Client: What chemical problem does this site on a bacterial phosphoesterase pose?

Consultant: It is built from loops that mix histidines and other polar or charged residues with methionine, phenylalanine and leucine. A binder has to cover nonpolar surface without stranding polar groups away from water. All structures and outcomes here are computed, with no experimental check.

Client: The target sequence is: MRVGVISDTHGYLNPKILQIFRGVQHIIHAGDIGTMDVIFNLSAIAPVIAVRGNMDTAEISSTYPEDHRLQLAGTDVFITHNGGMLLRSPNAFRARCGPKRPDAFIWGHTHRAENRVIDGMLSLNPGSAGKPMFDLPASVAVLNLEPGQPPRAEIVTL

The starting minibinder is: SPSPLQQLIEEIQGLSPEEVLRRVQALIAAGELPTEEEARQLKRKMADWATEQHAQIETEEQYAILEELGEAYDQLLAENEERRRRQ

Predicted complex (target, then binder):
Amino acid sequence: MRVGVISDTHGYLNPKILQIFRGVQHIIHAGDIGTMDVIFNLSAIAPVIAVRGNMDTAEISSTYPEDHRLQLAGTDVFITHNGGMLLRSPNAFRARCGPKRPDAFIWGHTHRAENRVIDGMLSLNPGSAGKPMFDLPASVAVLNLEPGQPPRAEIVTL
Amino acid sequence: SPSPLQQLIEEIQGLSPEEVLRRVQALIAAGELPTEEEARQLKRKMADWATEQHAQIETEEQYAILEELGEAYDQLLAENEERRRRQ
């Protein structure tokens, strides 16, 4: 199973994303969506699972939860926007994620891509897919999920 | 003594977004464009600094300052690239 992972669009959707996410079975948006048009355009590719970010307001803030946890292809996936705060505090992490660590922890907020394993858990920040600022690269990720296998991801620079 | 641009490169990690914005705007207004080496140093420093600032943003007002800074910074770099093409 291939899953598109995107964050921090801030109302902008790069046309390259349509090709990069071609054939994915789900799309995860880790927050700071910006506008519902982002969701509508992503939905044309695959079903969208989203959380709200700190910059999301009005309809987006009332539509999407702060956190979301689900099973995808037998993989326990936890999605939150400000994941860095949780990763720095074991007590906060346990309070939000519970006693069982997820297999994949998907987050955003920092606009910095991260793809690493922490104590058997994939920590995935796809970076920002919004308009690039300060020469920081824009990016998304593709998450590969196979039953009985650790989740794997690839950061794709835009 | 170091130029205003060199001072920015050296000091940026301790500056607020508003102060960095004022300094970038002043550089543009004065026509003080970076050398190739200064541009490389500024890009590295700005990227590190901006990453820390994005992690700290909690309000729309804070984000708006960073957006204005991003536009000013792009202008500074674009004017520098224009100068280099004409040489």

How do they meet?

Consultant: Through the binder's third and fourth helices and the loop between them. Binder M46, A50, H54, L69 and Y73 surround target F134. Binder H54 also touches target H111, T51 lies against target R112, and Y63 against target H10 and M55. The backbones of binder A55 and I57 hydrogen-bond to target H109 and N54, respectively. Each trial is compared with the incumbent, the best design so far.

Client: What does L66A/L69E do?

Consultant: It is predicted to be deleterious. In helix 4, binder L69 rests on target F134, while L66 grazes target M133 and F134. The variant cannot be placed reliably, but shrinking one leucine and charging the other plausibly weakens a nonpolar patch.

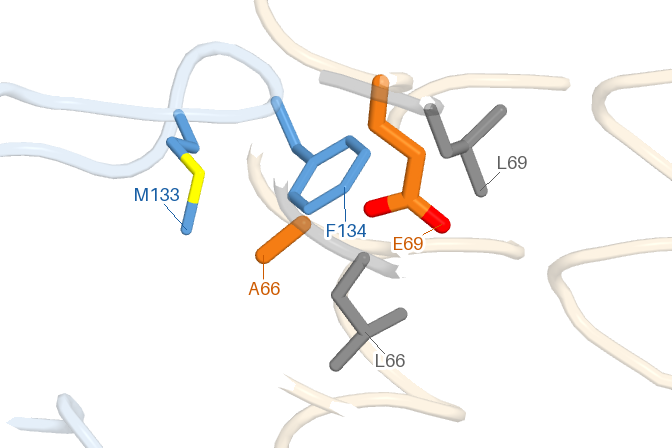
L66A/L69E is overlaid on the earlier pose near target M133 and F134, with old side chains gray, new ones orange and target residues blue. In every panel, a dashed line is a polar contact in that particular model; a bond that most other predictions lack is treated as absent in the text.

Client: And A50L/L69V?

Consultant: The calculation disfavors it. Both original residues contact target F134, from helices 3 and 4. Leucine might crowd the ring or valine fall short of it, but no dependable pose emerges to tell us.

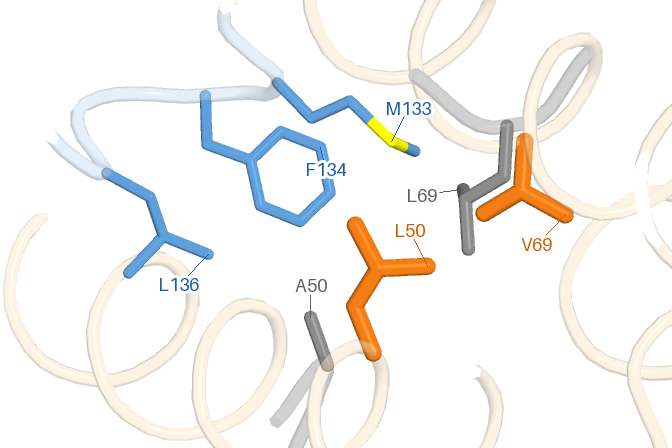
A50L/L69V is shown with target M133, F134 and L136.

Client: What about E67D?

Consultant: The predicted effect is negative. Binder E67, in helix 4, only brushes target M133, which hardly explains why the variant's placement is uncertain. Aspartate keeps the charge but suits helices less well, a possible cause.

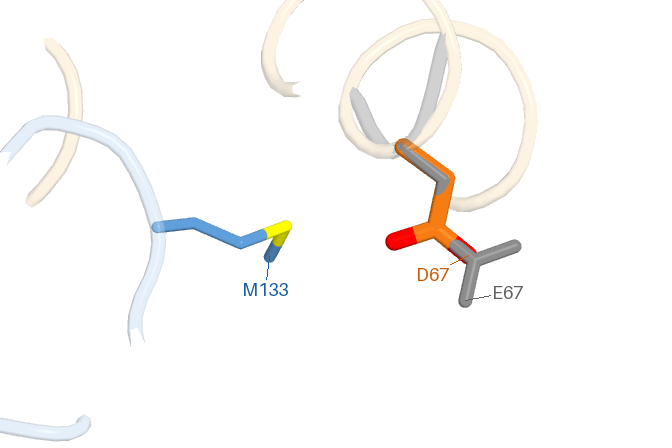
E67D is overlaid on the earlier pose beside target M133.

Client: How does M46N/E58K fare?

Consultant: It is a poorer predicted binder. Binder M46 in helix 3 leans on target F134, and loop residue E58 skims target N54. With no trustworthy pose, I can only infer that asparagine is a weak partner for the ring; the charge reversal could also matter.

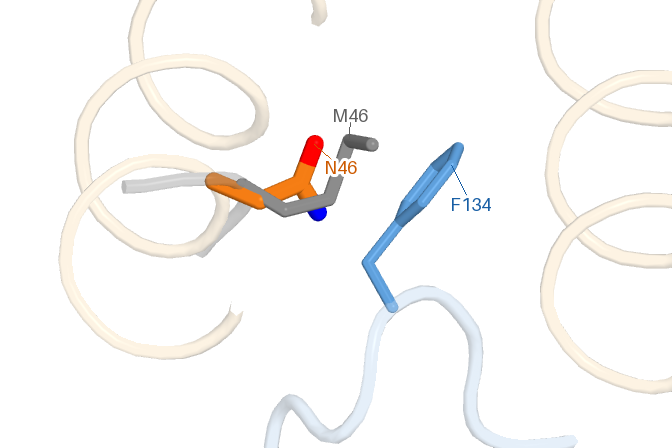
M46N is overlaid on the earlier pose beside target F134.

Client: What happens with I57V/E58T in the loop?

Consultant: It is predicted to be neutral, so the incumbent stays. Binder position 57 loses its backbone hydrogen bond to target N54 and just grazes target H109. Position 58 remains marginally in touch with target N54. That hydrogen bond seems dispensable here.

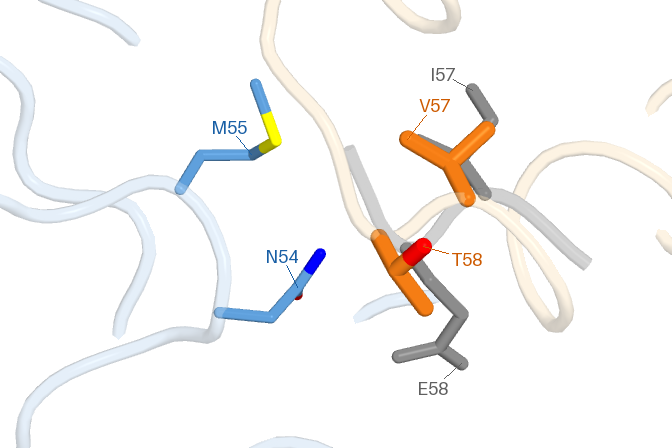
I57V/E58T is shown with target N54 and M55.

Client: And K43I/E58P?

Consultant: The modelled interface deteriorates. Binder K43 in helix 3 has only slight contact with target D135, as E58 has with target N54, and the variant finds no convincing pose. Removing a positive charge near aspartate or stiffening the loop could be responsible.

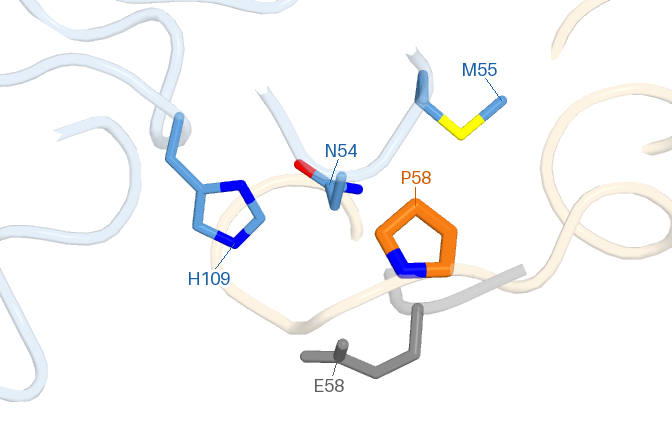
E58P is shown with target N54, M55 and H109.

Client: What about K43E/L69N?

Consultant: This pair is disfavored by the calculation. Its placement is uncertain, but it would put an acid near target D135 and a polar amide where leucine meets target F134. Every replacement of binder L69 has come with another mutation, so its importance remains an inference.

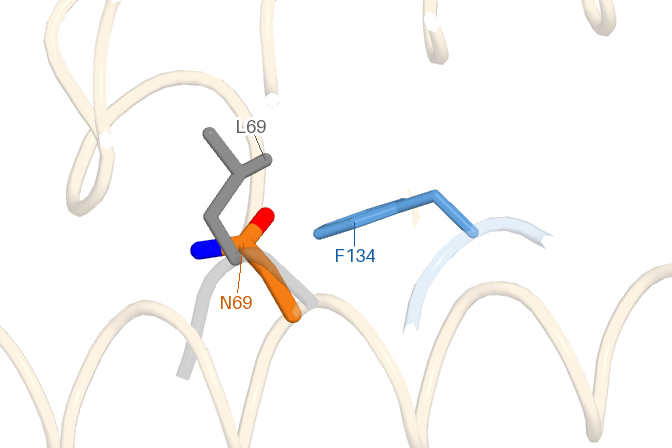
L69N is shown with target F134.

Client: What does H54F do?

Consultant: The modelled interface improves greatly, and this becomes the incumbent. In helix 3, histidine contacts target H111 and F134; phenylalanine keeps both and adds target M133 and L136. A larger, wholly nonpolar ring probably fills this hydrophobic recess better, with no ring nitrogens needing partners.

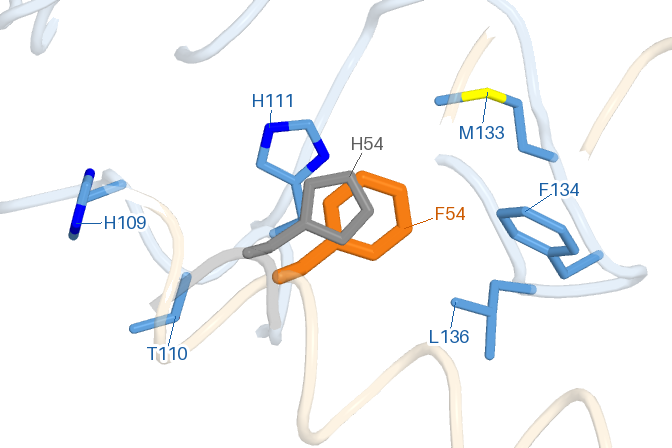
H54F is shown with target H109, T110, H111, M133, F134 and L136.

Client: And A47P/E60P on that background?

Consultant: It is predicted to be beneficial, and both prolines carry forward. Binder position 47 in helix 3 goes from grazing target F134 and L136 to lying against target D135 and L136, with a backbone hydrogen bond to target R112. In helix 4, P60 settles onto target M55, which the glutamate scarcely reaches.

Elsewhere, binder D48 gains a salt bridge and T51 a hydrogen bond, both to target R112. The F54 backbone bonds to target H109, while Y63 loses a contact with target M133. The prolines may reseat the helices, though neither can be credited alone.

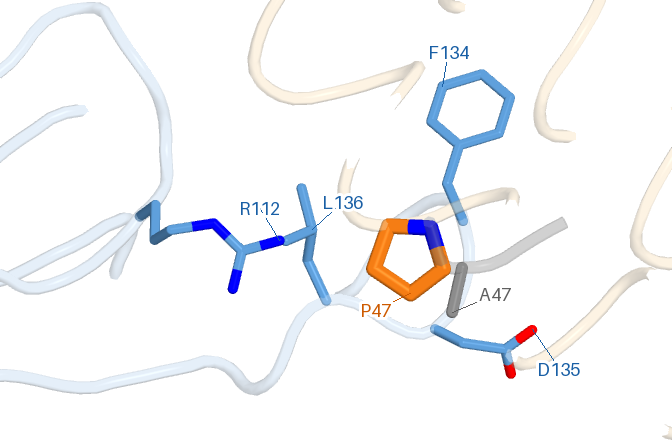
A47P is shown with target R112, F134, D135 and L136.

Client: How about D48E/F54Y?

Consultant: The predicted effect is strongly negative. Despite keeping its charge, binder E48 loses the salt bridge to target R112, and the hydrogen bonds from P47 and T51 to that arginine also go. Binder Y54 keeps most of phenylalanine's contacts but loses target M133. A backbone bond from binder I57 to target N54 returns without rescuing it. The longer acid, the added hydroxyl or both may fit badly.

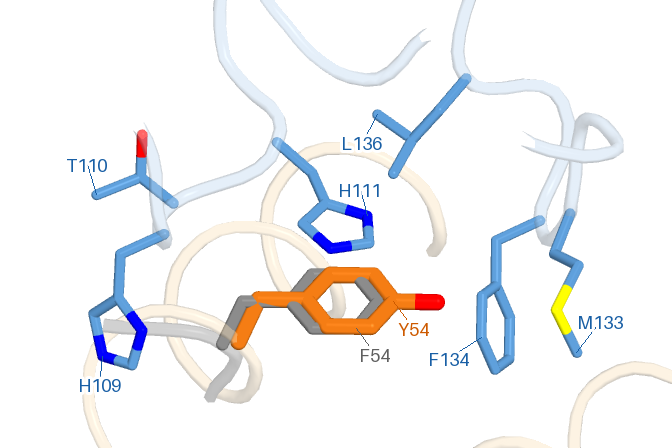
F54Y is shown with target H109, T110, H111, M133, F134 and L136.

Client: What comes of P34F/T51V?

Consultant: The calculation favors it, making it the incumbent. Valine in helix 3 gives up threonine's hydrogen bond to target R112 but still lies against it and adds target L136. Binder P47 also loses its bond to R112. Nonpolar packing may outweigh those bonds, although binder loop position 34, which has no persistent target contact before or after, could contribute indirectly.

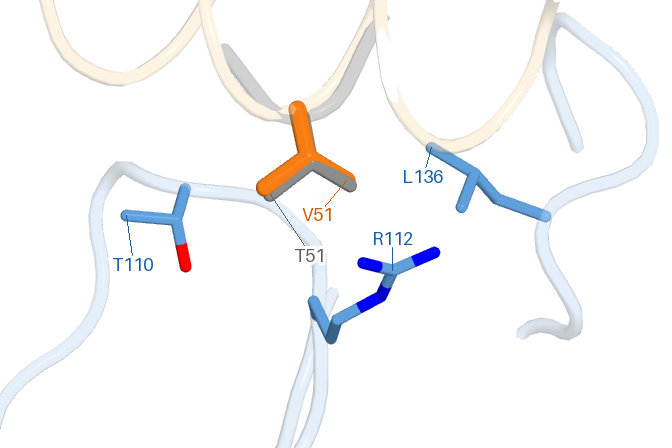
T51V is shown with target T110, R112 and L136.

Client: And F54T?

Consultant: It is a far poorer predicted binder. Threonine retains target T110 and H111 but loses M133, F134, L136 and the backbone bond to H109. Binder Y63 picks up target H111, to little avail. Threonine is presumably too small to span the recess.

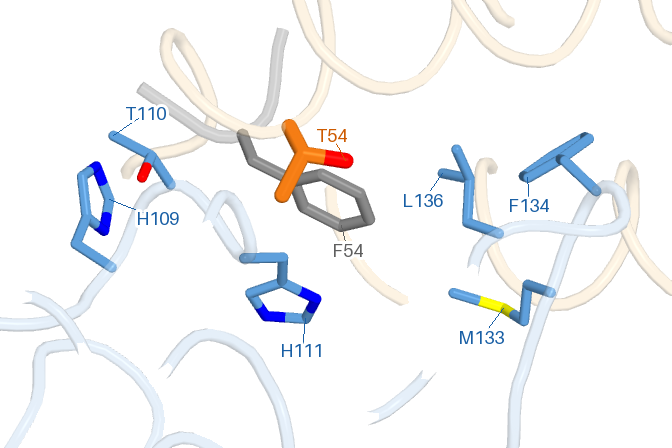
F54T is shown with target H109, T110, H111, M133, F134 and L136.

Client: What about F54M/T59L?

Consultant: The modelled interface deteriorates sharply. Methionine reaches target H111, M133, F134 and L136 but loses T110 and the backbone bond to H109. Binder loop position 59 only skims target M55 either way. Binder Y63 regains target M133, but D48 loses its salt bridge and Y73 its packing against target D135. A flexible chain may brace the site less well than a ring, though T59L could share the blame.

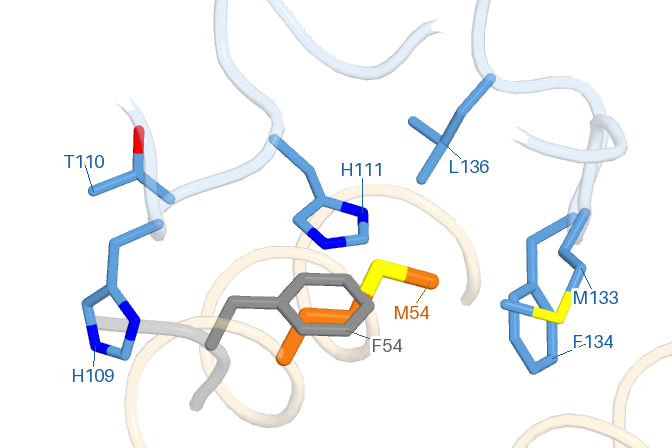
F54M is shown with target H109, T110, H111, M133, F134 and L136.

Client: How does I57L fare?

Consultant: The predicted effect is negligible, and the incumbent stands. Isoleucine in this loop now rests on target M55, with a backbone bond to target H109. Leucine merely brushes those and target N54, and binder P60 slips off target M55. These lost contacts would not suggest an unchanged result.

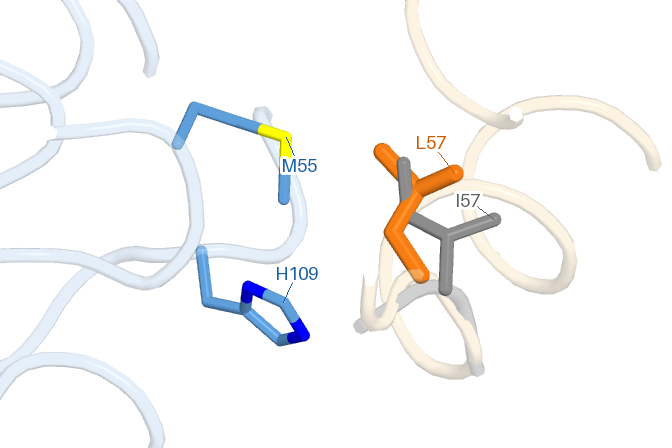
I57L is shown with target M55 and H109.

Client: And V51N/F54Y?

Consultant: It is predicted to be strongly deleterious. Binder N51 keeps target L136 but loses R112, while Y54 loses target T110, M133 and the backbone bond to H109. Also gone are binder D48's salt bridge, I57's bond to target H109 and Y73's packing on target D135. Both tyrosine variants lose M133, suggesting that the hydroxyl is poorly accommodated, but neither isolates it.

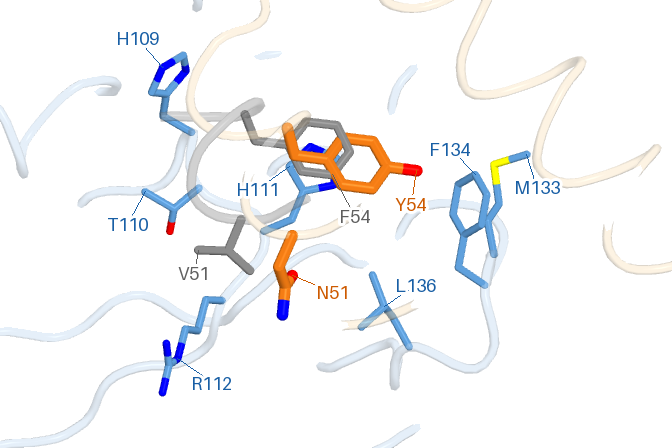
V51N/F54Y is shown with target H109, T110, H111, R112, M133, F134 and L136.

Client: What does A50S/A55M do?

Consultant: The calculation disfavors it. In helix 3, serine still contacts target F134, and methionine keeps the backbone bond to target H109 while adding target T110. However, binder P60 loses target M55. A hydroxyl beside the ring or extra bulk near the loop may be costly; the contacts do not settle which.

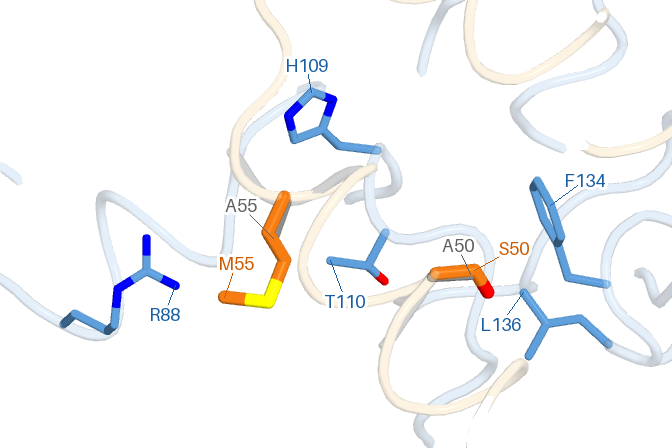
A50S/A55M is shown with target R88, H109, T110, F134 and L136.

Client: And D48M?

Consultant: The predicted effect is negative. Methionine cannot form aspartate's salt bridge with target R112 and makes no lasting target contact. Binder I57 regains its backbone bond to target N54, but binder D74 comes close to the like-charged target D135. This single mutation supports the value of the aspartate.

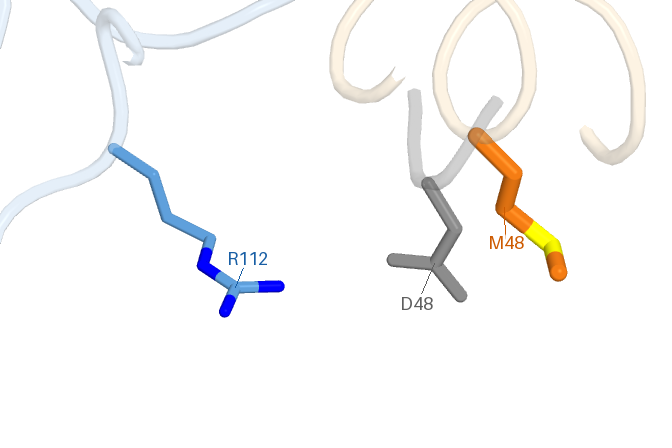
D48M is shown with target R112.

Client: Which design comes out best overall?

Consultant: The one carrying P34F/A47P/T51V/H54F/E60P. It is a far better predicted binder than the start, and its interface is modelled with confidence.

Its sequence is: SPSPLQQLIEEIQGLSPEEVLRRVQALIAAGELFTEEEARQLKRKMPDWAVEQFAQIETPEQYAILEELGEAYDQLLAENEERRRRQ

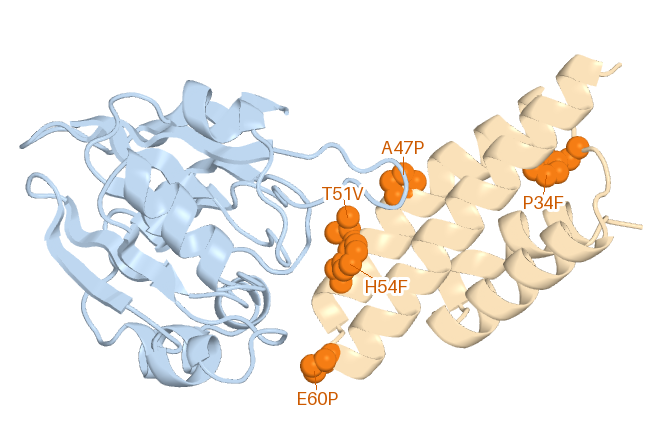
The final complex is shown with the target pale blue, the binder pale orange and side chains that differ from the start as orange spheres.

Client: So what does this target want from a binder?

Consultant: Above all, the predictions favor phenylalanine at binder position 54, against target T110, H111, M133, F134 and L136. They favor aspartate at 48 to pair with target R112 and, less certainly, valine at 51 and prolines at 47 and 60, against target L136 and M55.

Binder M46, A50, L69 and Y73 supply a largely nonpolar surround for target F134, with Y73 also hydrogen-bonding to target D135. Binder Y63 covers target H10 and M55, and the backbone at 54, 55 and 57 engages target H109. Position 57 tolerates leucine and, alongside E58T, valine.

The predictions argue against histidine or threonine at 54, losing the aspartate at 48, and shortening E67. With the caveat that these came in paired mutations, they also discourage tyrosine or methionine at 54 and polar replacements around target F134.